Variants of a minibinder against 3-hydroxyacyl-CoA dehydrogenase type-2

The target was 3-hydroxyacyl-CoA dehydrogenase type-2 from leotiomyceta.

Target sequence: MPGLIIDKKNEPLSLESIDFVLNINLRGTLDLIRQTLPHMTTAPTSGPDGARGVIIMIASSAAFDGQMGQVAYAASKGAVASLTLPLARDLSRYGIRAVTIAPSMFDSAMTRMMKDTVRKSLENSMEFPKRPGQPEEFARLVVECIGNDMLNGTVLRLDGAMRMPARL

Starting binder: MDDSPSVVKELLEILTKVLDNFFNDEDDEDLPEDTLVSFLLPIIFYMSKEKGVYILRVLKIKVSIDKDGDVSVSITFMEFEIPPDDN

Modelled complex:
């Protein structure tokens, strides 16, 4: 949820708003991981290294290039990015990997509903290609993360070299 | 994981559809104007071999916010069988 840390009425961002974002993005991510681990750790190993699986998490370019109004959001996604390596370390004895993808602007209902001026401004902040990422492009990286055991404990930006400006 | 071209192709088709659905989730359409919301939640992928069949599992937390700002939260679970044979 967007929200300036202090608004035009001199009111700080409420703890309720902050908690909403942290509970969904951060606590929710950790809880989904917790729910899958008993199943994942008992799965058969495969391949010469004893691999069992991979956990793929979603951060955001806002973890690195957060805009005005994104303090709580950027905190939640920054935490997801940061926990990736220790999660991989906790799970290494089981042959379970952890990888995080940090996407920028992807073709979505939200981006298609934007006014043309806003969408063009976002596209101009991408270096190449100057367009939203497509679901197929995201899926290709997910397939690579599933199949490539050397991808572990790392955050992969998928963003057309986009660096978000301070505000749109 | 099995690196055969047919398994990789099937995975890519499934994941493209899953991710396309997540990007166009109706819950994102309820967000306030000027919201810069991207993917909110992790996708947990797990592939296992059960009774000779590969099964891809996906979990996502779904959030919807209505016009009045009321929030609901649920978990989406998806399961896909991946053919073991190259047909």
């Amino acid at each position: 949820m967007p929200g300036l840390i202090i608004d035009k009425k001199n009111e700080p961002l409420s703890l309720e708003s902050i908690d909403f974002v942290l509970n969904i993005n951060l606590r929710g991510t950790l809880d989904l991981i917790r729910q899958t681990l008993p199943h994942m750790t008992t799965a058969p190993t495969s391949g010469p290294d004893g691999a069992r699986g991979v956990i793929i998490m979603i951060a955001s370019s806002a973890a690195f290039d957060g805009q005005m109004g994104q303090v709580a959001y950027a905190a939640s996604k920054g935490a997801v990015a940061s926990l990736t390596l220790p999660l991989a370390r906790d799970l290494s004895r089981y042959g379970i990997r952890a990888v995080t993808i940090a996407p920028s602007m992807f073709d979505s209902a939200m981006t298609r509903m934007m006014k043309d001026t806003v969408r063009k401004s976002l596209e101009n902040s991408m270096e190449f290609p100057k367009r939203p990422g497509q679901p197929e492009e995201f899926a290709r990286l997910v397939v690579e993360c599933i199949g490539n055991d050397m991808l572990n404990g790392t955050v992969l930006r998928l963003d057309g070299a986009m660096r978000m400006p301070a505000r749109l | 994981m099995d690196d055969s071209p047919s398994v990789v192709k099937e995975l890519l088709e499934i994941l493209t559809k899953v991710l396309d659905n997540f990007f166009n989730d109706e819950d994102d359409e309820d967000l306030p104007e000027d919201t810069l919301v991207s993917f909110l939640l992790p996708i947990i992928f797990y592939m296992s071999k059960e009774k000779g069949v590969y099964i891809l599992r996906v979990l996502k937390i779904k959030v919807s916010i209505d016009k009045d700002g009321d929030v609901s939260v649920s978990i989406t679970f998806m399961e896909f069988e991946i053919p073991p044979d190259d047909n």

All structures, and all effects on binding, were computed rather than measured.

L19->Q + F45->M, placed in the starting design, shifted predicted binding unfavorably. Binder L19, on the first helix, had rested against target F138 and A139, and binder F45, on the first strand, against target I56. The candidate had no reliable pose. A polar amide would seem ill suited to that nonpolar patch, but either change could have been responsible.

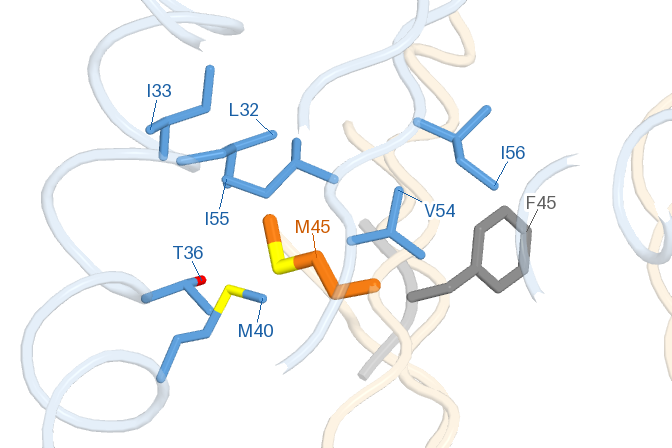
F45->M is shown near target V54, I55 and I56, with the old side chain gray, the new one orange and target residues blue. Each close-up shows one of several predicted models, with close polar atoms joined by dashes; the description keeps to bonds found in a majority of the models.

Checked in silico, E29->D + V37->K + P42->T looked like a wash and was dropped. Neither acid at binder position 29 engaged the target, and V37 had only grazed target M110. T42 kept proline's contact with target T29 and hydrogen-bonded to the backbone of target I24, while binder I75 left target L32.

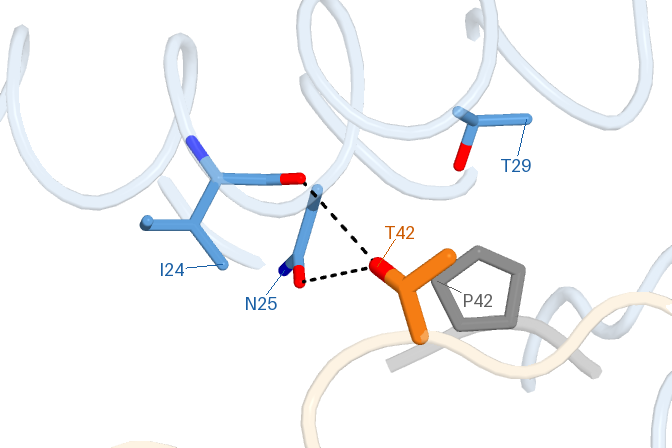
P42->T is shown by target I24, N25 and T29, with the old binder overlaid on the new pose.

Given R57->Q, the binder was predicted to bind worse. Arginine, on the second strand, had hydrogen-bonded to target H39. The shorter glutamine may have fallen short of it, though no trustworthy pose was available to check.

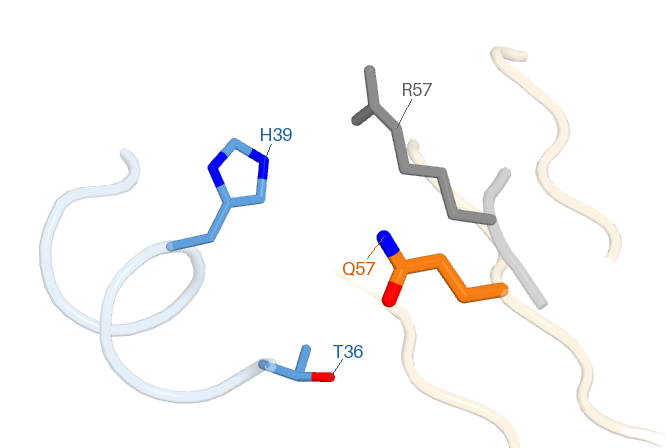
R57->Q is shown beside target T36 and H39.

Once S38->F was made, the binder was expected to grip more tightly, and this became the working design. Serine had brushed target Y73, yet the ring found no steady partner. The benefit may have been indirect: farther along the strand, binder L41 and I43 gained packing against target I58 and L32, and binder I44 formed a backbone hydrogen bond with target I56, although binder F45 and Y46 lost contacts.

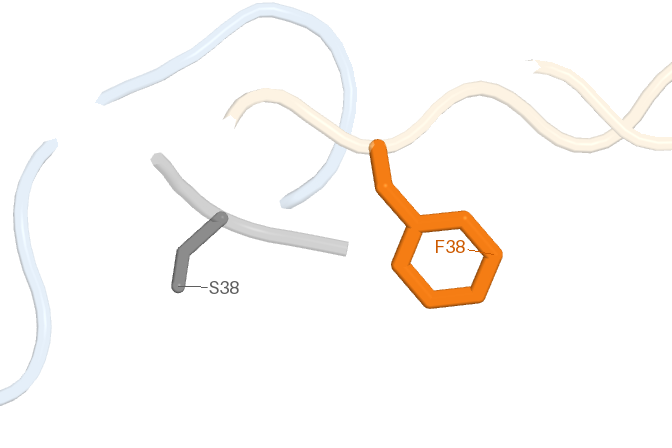
S38->F is shown with the old binder overlaid on the new pose and no target residue close enough to draw.

Under L12->V, predicted affinity fell sharply, and the binder could not be placed with confidence. Leucine had lain against A139, R140 and V143 on a target helix. Valine is shorter and less favorable in a helix, so both reach and helix stability may have suffered.

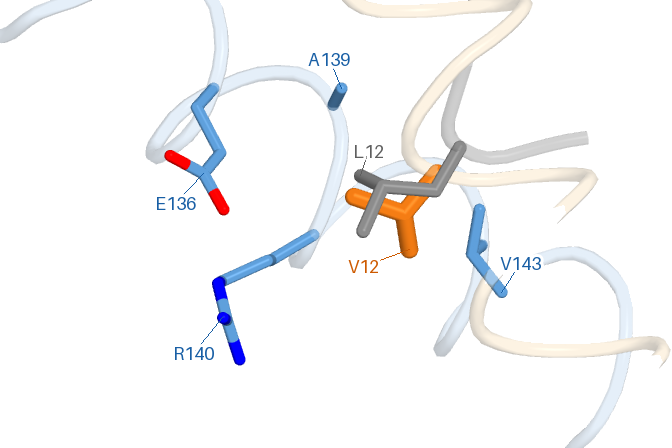
L12->V is shown among target E136, A139, R140 and V143.

D3->L, placed in the working design, shifted computed binding favorably and was kept. Aspartate in the N-terminal loop had scarcely reached target G147, whereas leucine settled against it, plausibly because a nonpolar side chain covers a glycine more readily than a charged one. The pose shifted, with binder L11 meeting target I146 and the M1 backbone bonding to target D149, while the strand contacts gained with F38 disappeared.

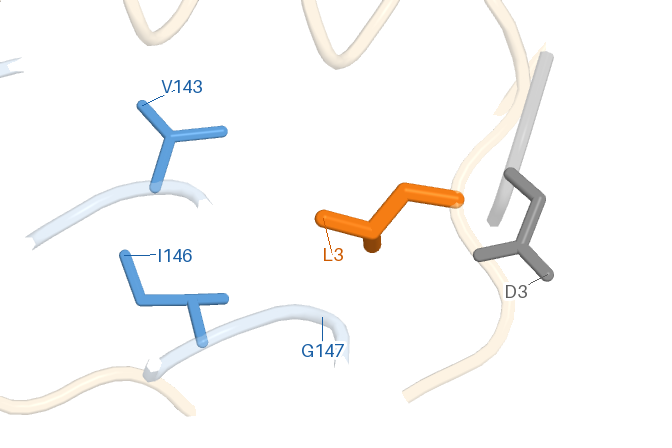
D3->L is shown near target V143, I146 and G147.

In silico, L40->F + P42->T + M47->F came out about even and was set aside. In a shifted pose, binder position 40 traded packing against target S60 and P103 for N25, S76 and K77, and position 42 traded target I24 and N25 for L32. Position 47 reached target P44 but gave up I146 and a backbone bond with V54, so gains and losses may have cancelled.

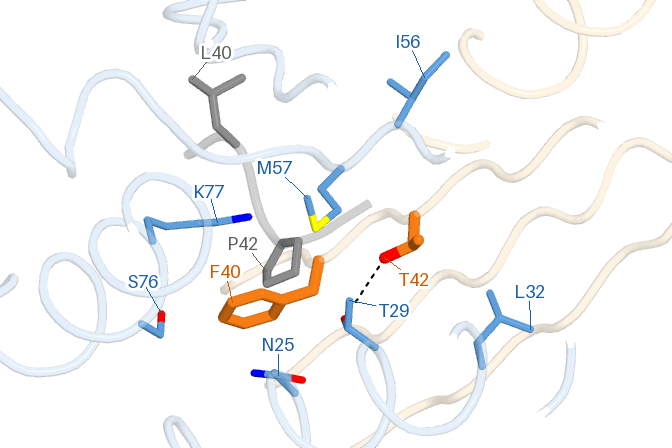
L40->F + P42->T is shown by target N25, T29, L32, S76 and K77, with the old binder overlaid on the new pose.

Given P42->V, the binder was predicted to bind no differently, so proline stayed. Valine lay against target T29 and L32 as the pose moved, just as the similarly shaped threonine had. Proline's ring was apparently dispensable there.

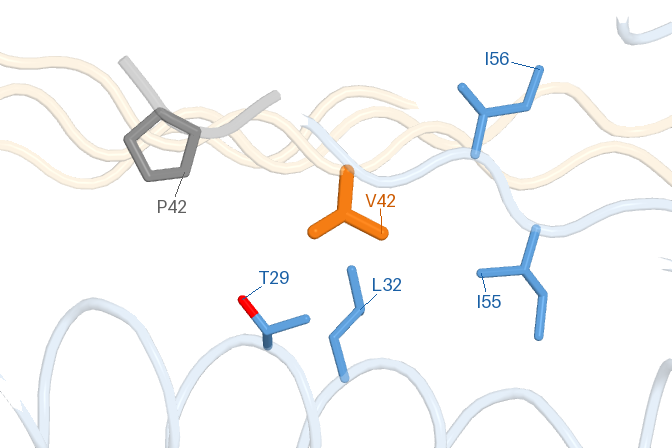
P42->V is shown by target T29 and L32, with the old binder overlaid on the new pose.

With R57->A + L59->K made, the modelled grip was far looser. Binder R57 had no steady contact by then, nor did alanine. L59 had touched target L32, which lysine failed to do, and the pose shifted. Putting a charge opposite that hydrophobic residue was the likelier cause, though it was not tested alone.

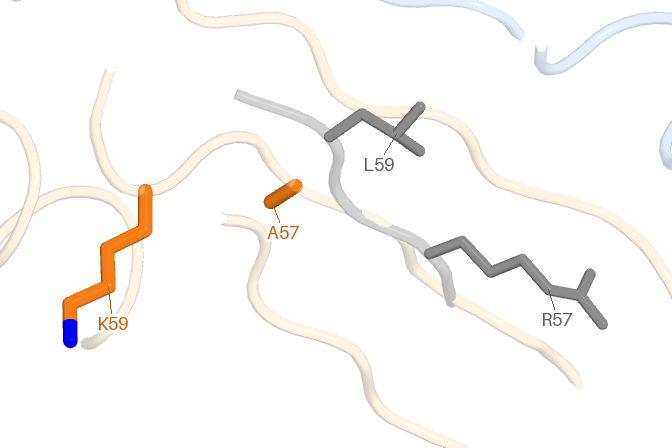
R57->A + L59->K is shown with the old binder overlaid on the new pose and no target residue near enough to draw.

Under F23->S + L56->Q, computed affinity dropped steeply, leaving no dependable pose. Binder F23 had nestled among target F106, S108, P135 and F138, with a backbone bond to A109, while binder L56 only skimmed target I146. Serine probably could not fill that partly aromatic site, but making position 56 polar may also have hurt.

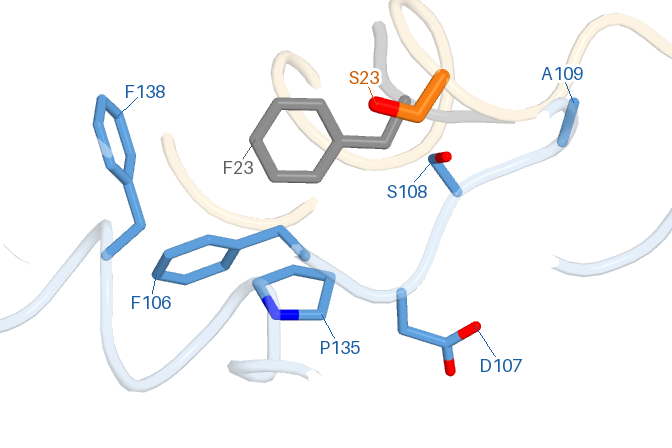
F23->S is shown among target F106, S108, A109, P135 and F138.

M1->Q + L11->H + K49->R, placed in the working design, shifted predicted binding strongly for the worse, with no convincing pose. Binder M1 had bonded to target I146 and D149 through its backbone, which glutamine could also offer, and binder K49 had only grazed target P44, S46 and R52. Suspicion therefore fell, without proof, on the more polar histidine where L11 had covered target I146.

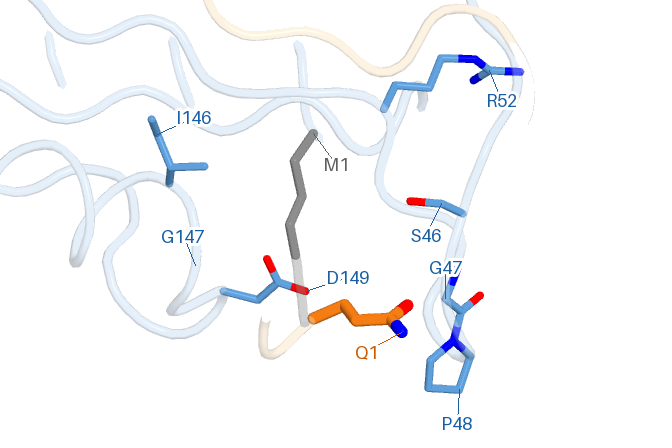
M1->Q is shown near target I146, G147 and D149.

Checked in silico, F39->K + L40->F + Y46->F looked like an upgrade and was carried forward. Binder position 39 lost its faint contact with target Y73 and S104, and position 40 moved from target S60, P103 and K77 to I24. Position 46, now without its hydroxyl, left target T36, M40 and I55 for V54 and I146, pairing backbones with V54. Binder P42 likewise paired with target I58, suggesting a better-seated strand, though no single change could be credited.

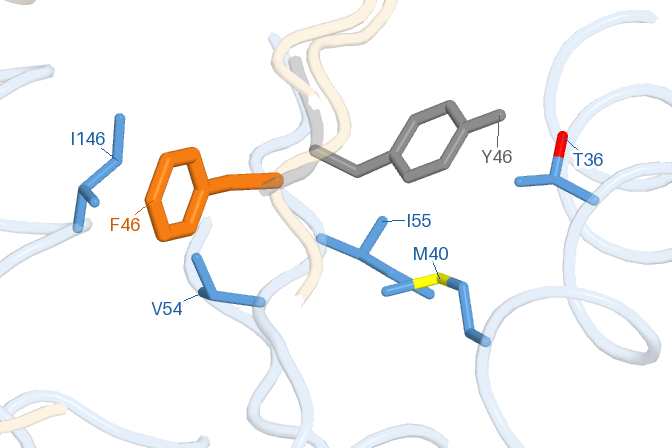
Y46->F is shown among target T36, M40, V54, I55 and I146.

Given T16->V + L19->F + L56->E, the binder was expected to bind far worse. Binder V16 still met target E136, and F19 added target P135 and V142 to leucine's contacts. E56 lost a marginal touch on target I146, and binder L41 and I43 lost some packing. The contacts hardly explained so large a fall; a charge at position 56 may have disturbed the binder's own fold.

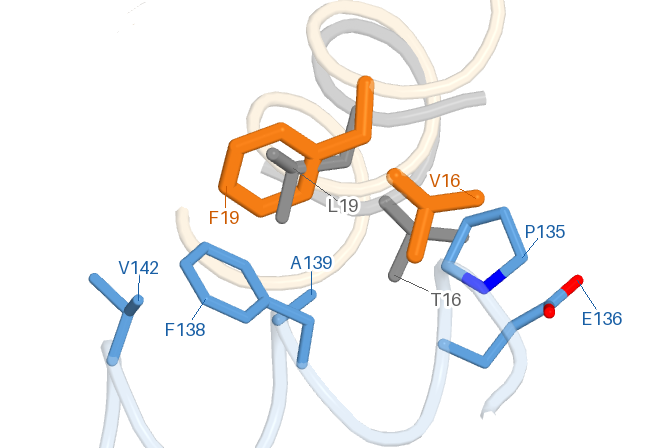
T16->V + L19->F is shown against target P135, E136, F138, A139 and V142.

Once L19->I + P42->T was made, the modelled grip tightened, and both changes were kept. Binder I19 stayed on target F138 and exchanged A139 for P135, remaining on a nonpolar surface. T42 lost proline's backbone bond with target I58 and leaned on target L32. As the pose shifted, binder N24 and E29 gained packing against target S108 and A109. Earlier candidates containing T42 had been neutral, so the gain may have depended on I19 or on the altered strand.

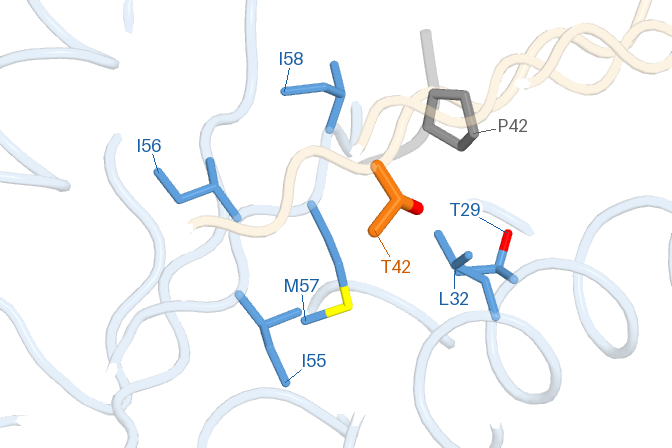
P42->T is shown near target T29, L32, I56 and I58.

Under I19->K + N24->Y + I44->T, predicted affinity went far down. Binder K19 brought a charge against target F106, P135 and F138. Y24 lost asparagine's hydrogen bonds to target R112 and the A109 backbone. T44 kept target T36 and I55 but lost the hydrophobic L32, I33 and M40. Any of these could have been costly.

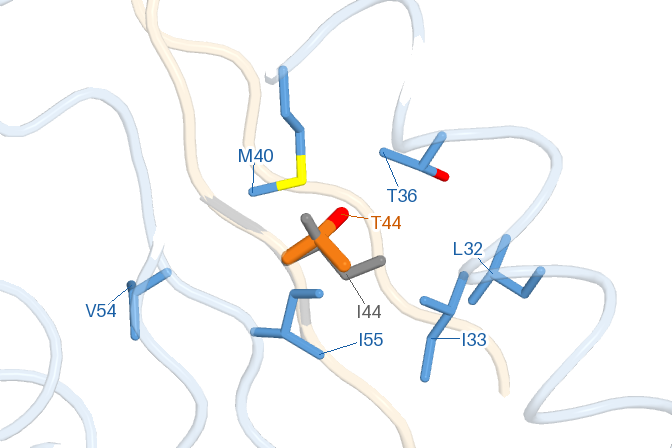
I44->T is shown among target L32, I33, T36, M40 and I55.

R57->Q, placed in this working design, left predicted binding where it was and was not kept. Arginine now hydrogen-bonded to target T36, and glutamine did the same. That may be why a change that had hurt when the partner was target H39 was tolerated here.

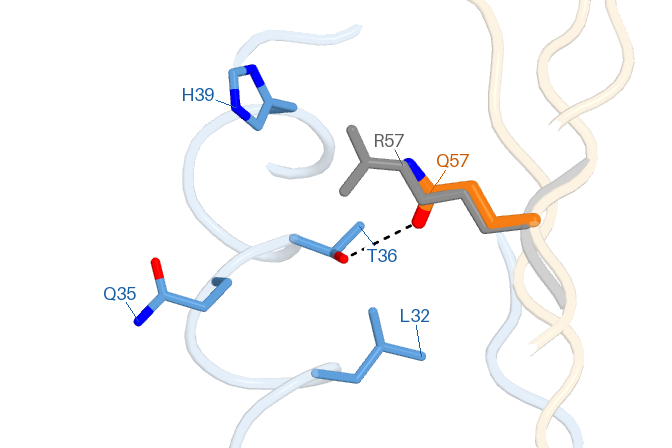
R57->Q is shown beside target L32, Q35, T36 and H39.

In silico, F40->V + I61->V looked like a downgrade. Binder F40 had by now spanned target N25, L26, S76, K77 and V80, whereas valine reached only N25. Binder I61 had lain along target I24, N25 and G28, with a backbone bond to N25, and its replacement hardly made contact. Both sites seemed to need more bulk, though their effects were not separated.

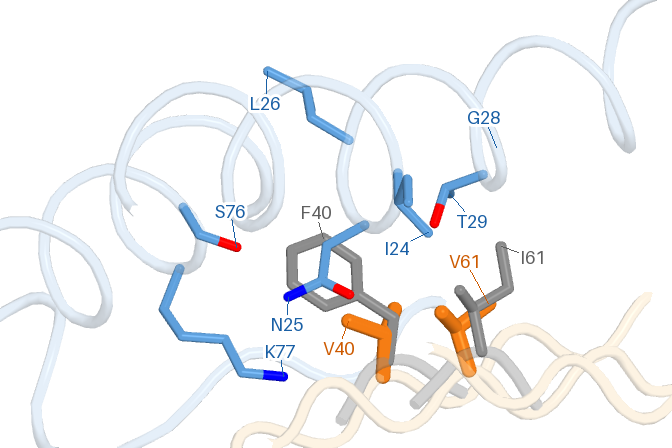
F40->V + I61->V is shown near target I24, N25, L26, G28, S76 and K77.

Given L41->I, the binder was predicted to bind worse. Leucine had both packed against target I58 and paired with its backbone. Isoleucine did neither, merely brushing target K77 in a shifted pose. Since the two are the same size, branching next to the backbone probably spoiled the fit.

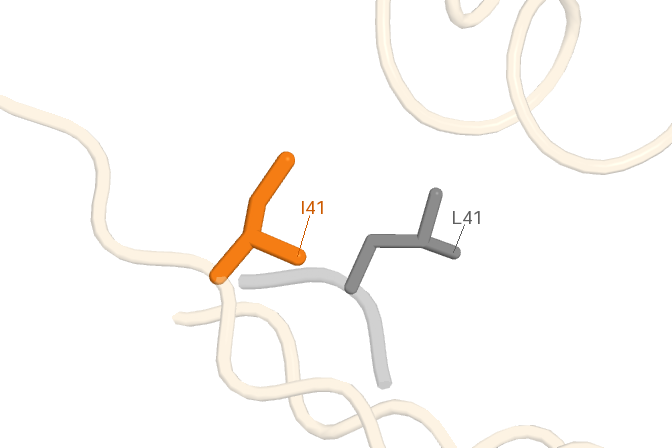
L41->I is shown with the old binder overlaid on the new pose and no target residue within drawing range.

The best design carried D3->L + L19->I + S38->F + F39->K + L40->F + P42->T + Y46->F. It was predicted to bind far better than the start, with a confidently modelled interface.

Final binder: MDLSPSVVKELLEILTKVIDNFFNDEDDEDLPEDTLVFKFLTIIFFMSKEKGVYILRVLKIKVSIDKDGDVSVSITFMEFEIPPDDN

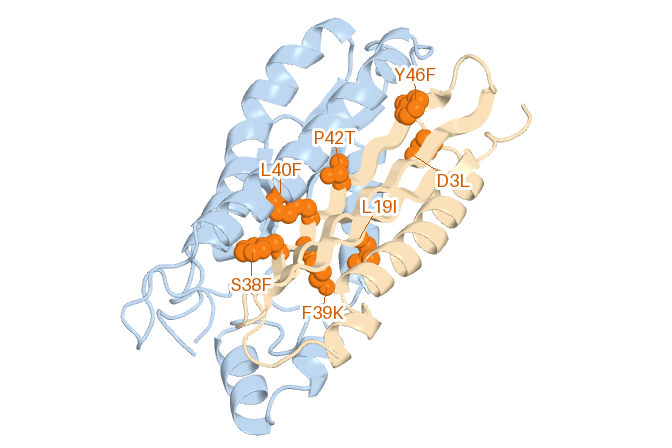
The whole complex is shown with the target pale blue, the binder pale orange and side chains that differ from the start as orange spheres.

The predictions favored a binder helix that turned a hydrophobic face toward target P135 to I146, with leucines at binder positions 11 and 12, isoleucine or leucine at 19 and phenylalanine at 23, followed by N24 to hydrogen-bond with target A109 and R112. Leucine was preferred to aspartate at binder position 3.

They also favored a strand pairing with the backbone of target V54, I56 and I58, carrying phenylalanines at binder positions 38, 40 and 46, leucine at 41 and isoleucine at 44. Beside it, binder L59 and I61 covered the target helix from I24 to L32. Binder position 42 accepted proline, valine or threonine, and 57 accepted glutamine where its hydrogen bond survived. Many of these preferences came from grouped changes, but the things to avoid were consistent: shortening the hydrophobic anchors, making them polar or charged, and branching close to the backbone at binder positions 12 and 41.